# Designing a minibinder for a Rhizobium NIPSNAP family protein

The target, a NIPSNAP family protein from Rhizobium or possibly one domain of it: MITCHLRYIIDAYKIAEFEDYARRWIPIVNRMGGTHHGYFLPSEGASNVAVALFSFPSFTAYEAYRNRMAADAECQATLELEAKNRSIISYERSFMRPVLG

The starting binder: SEYARMSTDELERRQQELVREYRELARRGGKEADLQAILKQLRGIALVAEERHDATQDPAEQNRAHDMVPLYLQVYFAGQPTQ

The predicted pose of the binder on its target:
Amino acid sequence: MITCHLRYIIDAYKIAEFEDYARRWIPIVNRMGGTHHGYFLPSEGASNVAVALFSFPSFTAYEAYRNRMAADAECQATLELEAKNRSIISYERSFMRPVLG
Amino acid sequence: SEYARMSTDELERRQQELVREYRELARRGGKEADLQAILKQLRGIALVAEERHDATQDPAEQNRAHDMVPLYLQVYFAGQPTQ
């Protein structure tokens, strides 16, 4: 099992747009063979940092997800909406070994 | 694949060599076909590493094999859309 960790620097004036993006993406990952652990938005601390975590059974399952999302209409619509909103300033993607309860 | 006959130490050395070669070629604007050939080799190593991770019960071997898979994913998906 492999976990994708995403750390976002977001536009603090566009938190609502980022939350909408996150709410759209959670079910997409879940229907494409992953398990989404959620997005974590700013509360106390840095006003512009968000985190997301989701897991796949294998790296080949993650590859299949990435290839499938490229052709998926809902994924494309979500990416197009974010391209208009520009709520994400930058991000870092890393992969981790999960220990889950 | 040829990687299935290699020890984990040999796979790590080969992976490190291929990542260095990929990054150097990418930095100097190398041909896409050459970059893809290196990625295919890195993917072949990642497949063997994941199989060994799943087959062993030794935590040290699990961690070692697991670390080789994220490096391939980081190289292949660098600069692609986030989720």

All structures and binding outcomes here are computed predictions, not assay results.

## Leucine in place of Glu50, isoleucine in place of His66, tyrosine in place of Gln80

The binder's helix 2 residue Glu50 touches target Ser58 and Phe59, hydrogen-bonding to the latter's backbone. His66, in helix 3, bonds to the backbone of target Met1 and touches Arg97. Gln80, in the tail, makes backbone hydrogen bonds with target Tyr91 and Arg93.

The candidate ranks worse than the starting design, which remains the incumbent. Its placement is too uncertain to reveal new contacts, though leucine and isoleucine cannot supply side-chain hydrogen bonds.

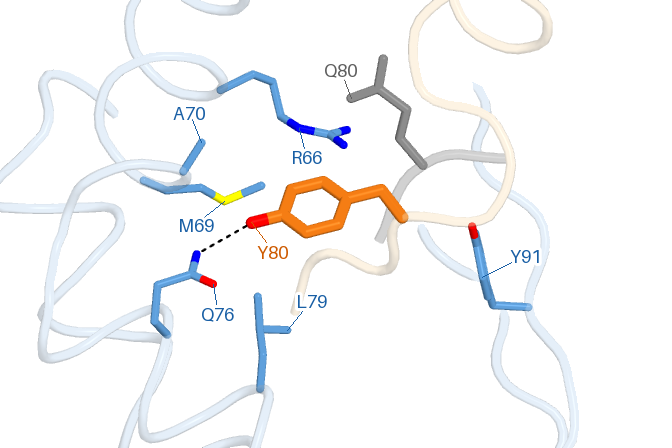
Tyrosine in place of Gln80 near target Arg66 and Tyr91, with the old side chain gray, the new one orange and target residues blue. Dashes in these pictures mark polar contacts in a single prediction; the discussion ignores those that don't recur across predictions.

## Methionine in place of Gln74 and Thr82

Gln74, in helix 3, touches target Phe95. The tail's Thr82 rests against target Tyr8 and Tyr91 and hydrogen-bonds with Tyr8 and Tyr21.

The ranking hardly moves, and the incumbent stays. Met74 still meets Phe95, while Met82 adds target Ile88 but loses threonine's hydrogen bonds. Extra hydrophobic contact may simply offset lost polar contact.

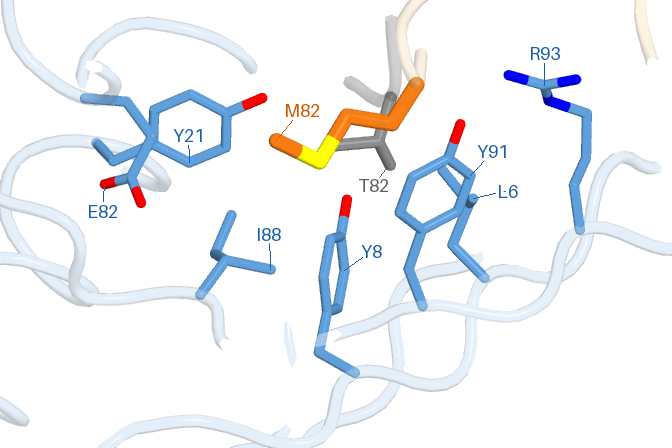
Methionine in place of Thr82, among target Tyr8, Ile88 and Tyr91.

## Tyrosine in place of Leu73 and Phe77, arginine in place of Gln83

In helix 3, Leu73 touches target Phe59 and Phe95, and Phe77 lies against target Tyr62, Glu63 and Arg66. The terminal Gln83 nestles among target Trp25, Phe54 and Tyr65.

This candidate is predicted to bind worse and is dropped. No reliable binding arrangement emerges. A bulkier residue 73 or a charged residue 83 might suit these hydrophobic surroundings poorly, but neither is tested alone.

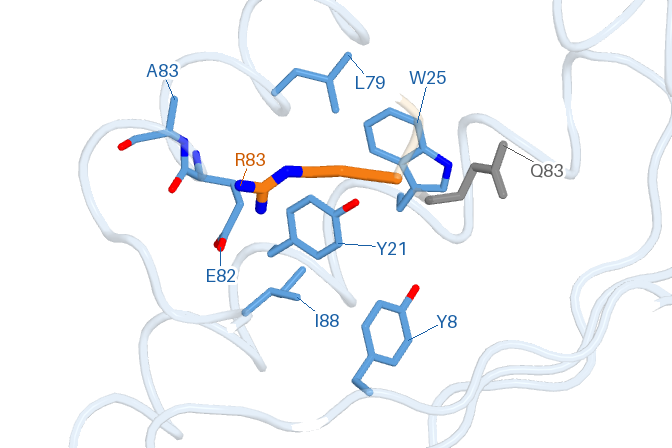
Arginine in place of Gln83, overlaid on the incumbent's pose near target Tyr8, Tyr21 and Trp25.

## Lysine in place of Arg43, asparagine in place of Ala46, leucine in place of Gln80

Helix 2 residues Arg43 and Ala46 both touch target Phe59, and Arg43 forms a salt bridge with target Glu63. Gln80 holds target Tyr91 and Arg93 through backbone bonds.

The modelled interaction gets weaker, so the incumbent stands. The binder cannot be placed with confidence, leaving the cause open. One possibility is that the larger, polar asparagine fits badly against the ring of Phe59.

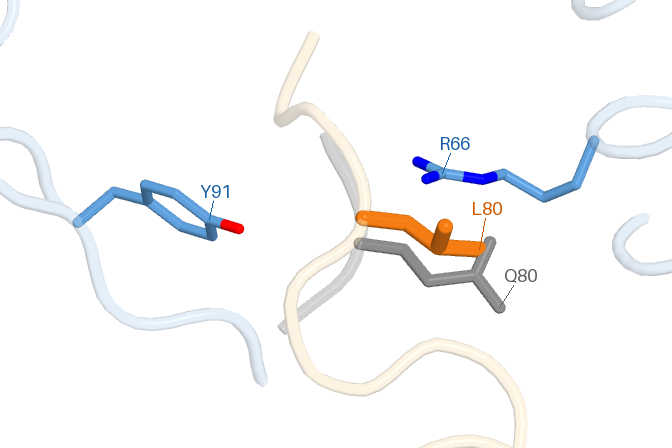
Leucine in place of Gln80, beside target Arg66 and Tyr91.

## Serine in place of Thr82

Thr82 contacts target Tyr8, Tyr21 and Tyr91, and this mutation removes only its methyl group.

Predicted binding is essentially unchanged, and the binder keeps threonine. Ser82 retains just the Tyr91 contact, while neighboring Gln83 gains a hydrogen bond to target Tyr65. The tail appears able to exchange contacts at little cost.

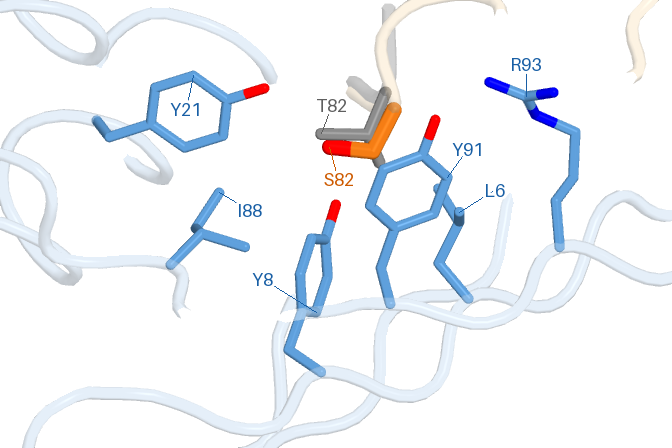
Serine in place of Thr82, near target Tyr8, Tyr21 and Tyr91.

## Phenylalanine in place of His66, tyrosine in place of Phe77

His66 reaches target Met1 and Arg97. Further along helix 3, Phe77 touches target Tyr62, Glu63 and Arg66, with a backbone bond to Arg93.

The candidate ranks better and becomes the incumbent. Phe66 gives up the Met1 bond and settles against target Ile2, Met96 and Arg97. Tyr77 keeps its predecessor's partners except Glu63. Hydrophobic burial at position 66 is a plausible explanation, although the pair must share the credit.

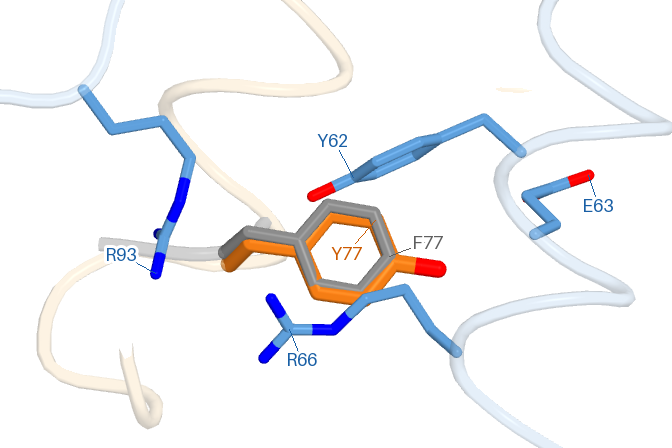
Tyrosine in place of Phe77, with target Tyr62, Glu63, Arg66 and Arg93.

## Leucine in place of Met68, serine in place of Thr82, histidine in place of Gln83

Met68, in helix 3, has no lasting target contact. Thr82 touches target Tyr8 and Tyr91. Gln83 now lies among target Trp25, Phe54, Tyr65 and Met69, with backbone bonds to Tyr8 and Tyr39.

The modelled interaction gets stronger, and all three mutations carry forward. Leu68 also stays off the target. Ser82 adds hydrogen bonds with Tyr8 and target Arg93, while His83 sits against target Trp25, Met69 and Leu79. Its ring may suit that hydrophobic patch. Serine alone was neutral earlier, which points tentatively to the other mutations or to the combination.

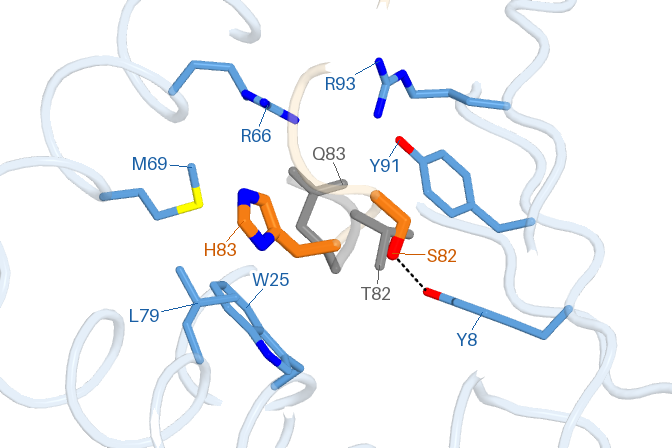
Histidine in place of Gln83 and serine in place of Thr82, near target Tyr8, Trp25, Met69 and Leu79.

## Alanine in place of Pro70, glutamate in place of Gln74, asparagine in place of Ser82

In helix 3, Pro70 rests against target Phe95, which Gln74 only grazes. Ser82 touches target Tyr8 and Tyr91 and hydrogen-bonds with Tyr8 and Arg93.

This combination is predicted to bind better and takes over as incumbent. Ala70 and Glu74 only brush Phe95, and Asn82 keeps both tyrosine contacts without the hydrogen bonds. The binder's Phe66 now reaches Phe95 too. These contacts hardly explain the gain, but replacing proline may yield a more regular helix.

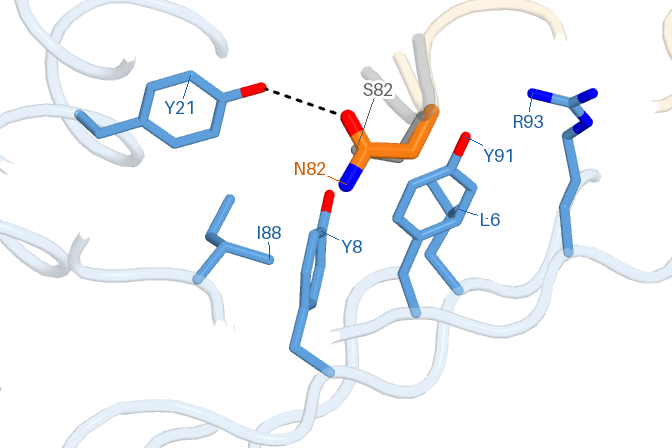
Asparagine in place of Ser82, near target Tyr8, Tyr91 and Arg93.

## Lysine in place of Tyr76

Tyr76 sits in helix 3 without consistently touching the target.

The candidate ranks better, so lysine joins the incumbent. Lys76 forms a salt bridge with target Glu63, and the binder's Leu73 gains contact with target Tyr62. This mutation comes alone and earns the credit, probably by bringing a complementary charge to an acidic spot.

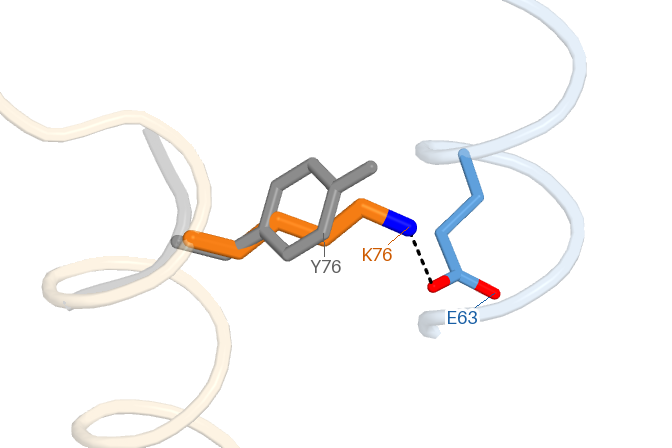
Lysine in place of Tyr76, beside target Glu63.

## Methionine in place of Arg43, aspartate in place of Ala46 and Asn82

Arg43 pairs with target Glu63 and, like Ala46, touches target Phe59. In the current incumbent, Asn82 contacts target Leu6 and Tyr91 and hydrogen-bonds to Arg93.

The modelled interaction gets far weaker, and the mutations are discarded. Met43 loses hold of the target, Asp46 and Glu50 put negative charge near Glu63, and Leu47 leaves Phe59. Asp82 gains salt bridges with target Arg66 and Arg93, but these apparently cannot compensate for the disruption along helix 2.

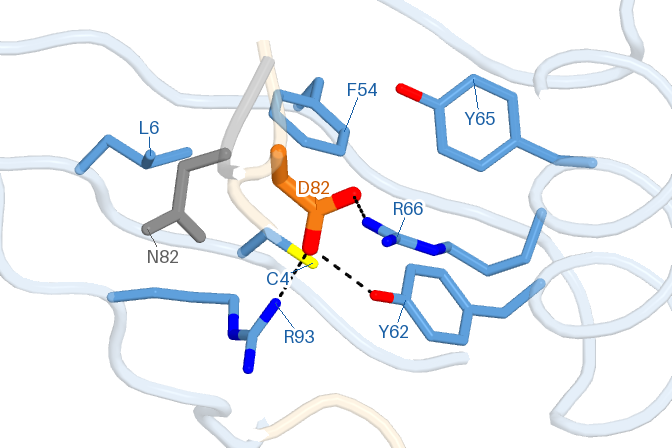
Aspartate in place of Asn82, among target Tyr62, Arg66 and Arg93.

## Serine in place of Asn82

Asn82 touches target Leu6, Tyr91 and Arg93, hydrogen-bonding to the last.

The candidate ranks about level with the incumbent, which is retained. Ser82 meets target Tyr8 and Tyr91, while the binder's Gln80 and Pro81 pick up backbone bonds with Arg93. Asparagine's own hydrogen bond therefore seems replaceable.

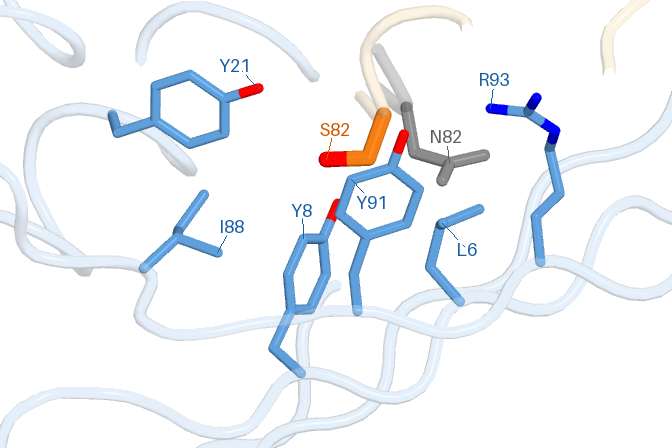
Serine in place of Asn82, with target Leu6, Tyr8, Tyr91 and Arg93.

## Serine in place of Asn63, phenylalanine in place of Tyr77, threonine in place of Asn82

Asn63, in helix 3, only skims target Arg97. Tyr77 lies against target Tyr62 and Arg66, and Asn82 against target Leu6, Tyr91 and Arg93.

The modelled interaction holds steady, and nothing is adopted. Ser63 remains peripheral, Phe77 regains contact with target Glu63, and Thr82 touches Leu6 and Tyr91 with a backbone bond to target Tyr21. The hydroxyl of Tyr77 looks dispensable, indirectly favoring Phe66 as the source of their earlier joint gain.

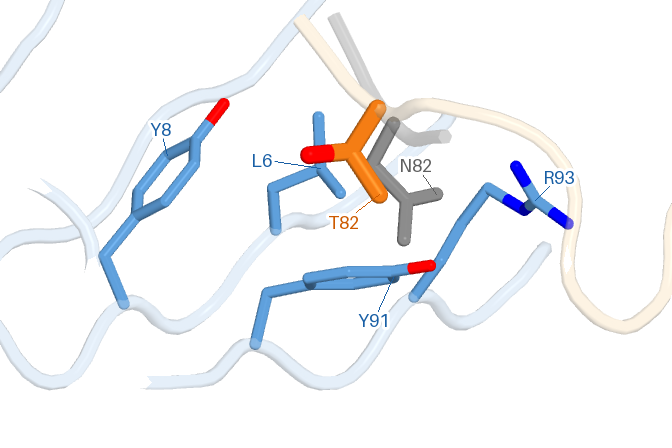
Threonine in place of Asn82, near target Leu6, Tyr91 and Arg93.

## Threonine in place of Ser7, serine in place of Asn82

The binder's Ser7 lies in a loop with no persistent target contact, whereas Asn82 meets target Leu6, Tyr91 and Arg93.

Predicted binding is much the same, leaving the incumbent in place. Thr7 likewise stays clear of the target. Ser82 touches target Leu6, Tyr8 and Tyr91, and backbone bonds from Gln80 and Pro81 again seem to cover for the lost Arg93 bond.

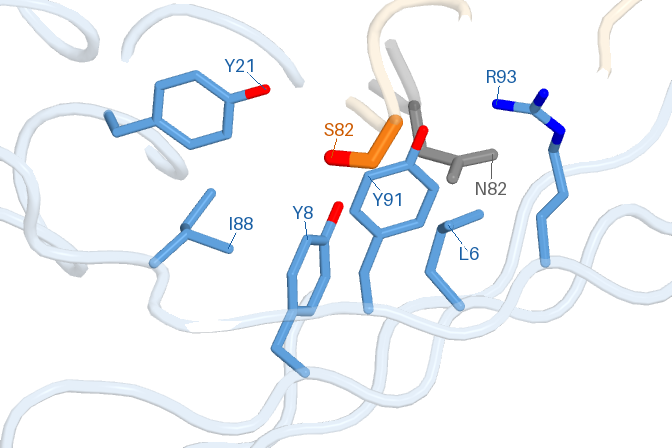
Serine in place of Asn82, among target Leu6, Tyr8, Tyr91 and Arg93.

## Methionine in place of Ala46

Ala46 presents its methyl group from helix 2 to target Phe59.

The candidate is predicted to bind far worse and is set aside. Met46 loses Phe59 and only grazes target Glu63. The binder's Arg43 and Tyr72 also lose Phe59, and Glu50 loses target Ser58. The longer side chain probably pushes the surfaces apart. Asparagine and aspartate here also appeared in weaker candidates, consistent with a tight size limit.

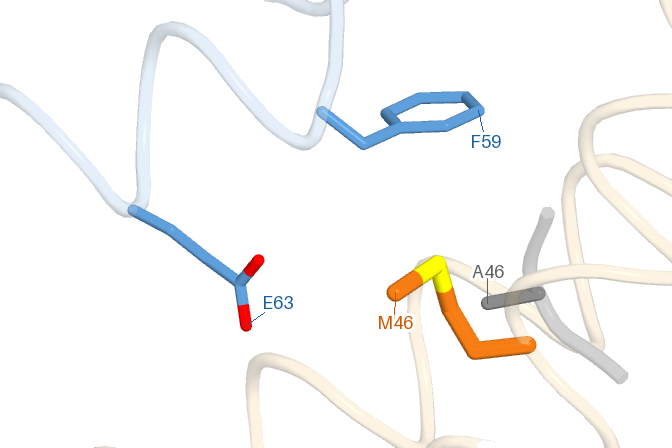
Methionine in place of Ala46, beside target Phe59 and Glu63.

## Valine in place of Leu47, threonine in place of Val69, isoleucine in place of Leu73

Leu47 in helix 2, and Val69 and Leu73 in helix 3, all touch target Phe59. Leu73 also reaches target Tyr62 and Phe95.

The candidate ranks worse, so the incumbent remains. The shorter Val47 scarcely reaches Phe59, while Thr69 and Ile73 keep their partners. Looser packing, a hydroxyl in a hydrophobic site and the lower helix propensity of beta-branched residues could each contribute.

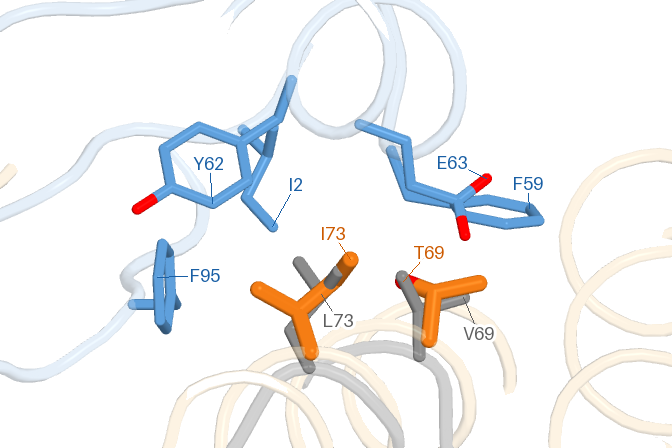
Isoleucine in place of Leu73 and threonine in place of Val69, near target Phe59, Tyr62 and Phe95.

## Tryptophan in place of Arg43 and Phe66, leucine in place of Tyr77

Arg43 touches target Phe59 and pairs with Glu63. Phe66 covers target Ile2, Phe95, Met96 and Arg97, and Tyr77 meets target Tyr62 and Arg66.

The modelled interaction is much weaker, and the incumbent is kept. Trp43 touches the same residues but cannot form the salt bridge. Trp66 loses Phe95, while Leu77 adds packing against Phe95 and target Arg93. Lost charge pairing or poorly fitting large rings may be responsible, though the mutations are not separated.

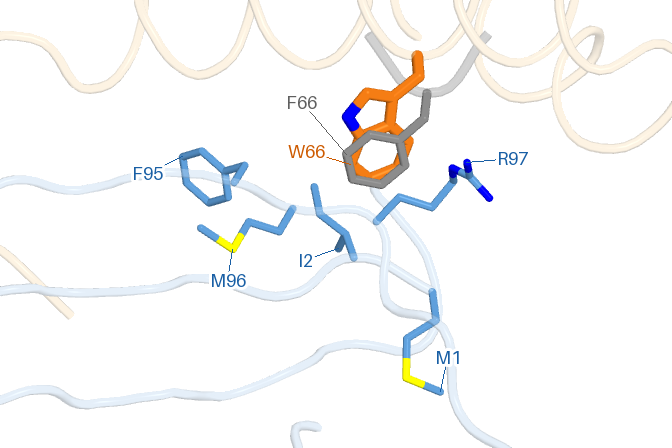
Tryptophan in place of Phe66, near target Ile2, Phe95, Met96 and Arg97.

## The final design

The best design is the incumbent established by lysine in place of Tyr76. It also carries Phe66, Leu68, Ala70, Glu74, Tyr77, Asn82 and His83. It ranks far better than the start, and its interface is predicted with confidence.

Its sequence: SEYARMSTDELERRQQELVREYRELARRGGKEADLQAILKQLRGIALVAEERHDATQDPAEQNRAFDLVALYLEVKYAGQPNH

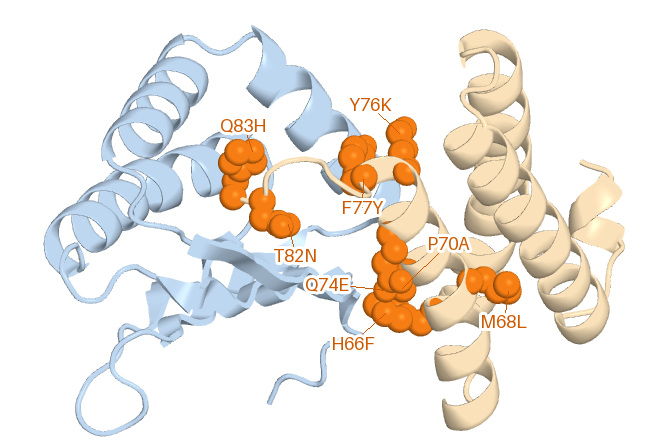
The final complex, with the target pale blue, the binder pale orange and side chains that differ from the start as orange spheres.

## What this target wants from a binder

The predictions favor a snug hydrophobic cradle around target Phe59, built from the binder's Ala46, Leu47, Val69, Tyr72 and Leu73, with Glu50 bonding to the target backbone. Position 46 should stay small, and polar or shortened side chains in the cradle look risky.

Near target Glu63, they favor the positive charges of Arg43 and Lys76. Losing that arginine, or adding an acid nearby, accompanies weaker predicted binding, though always alongside other mutations.

At binder position 66, phenylalanine suits the patch around target Ile2, Phe95 and Met96, while isoleucine and tryptophan appear only in poorer candidates. Either phenylalanine or tyrosine serves at 77, against target Tyr62 and Arg66.

In the tail, the predictions support keeping Gln80, which bonds with target Arg66 and Tyr91, and placing histidine at 83 against target Trp25, Met69 and Leu79. Position 82 is more forgiving, with asparagine, serine and threonine giving similar predicted binding.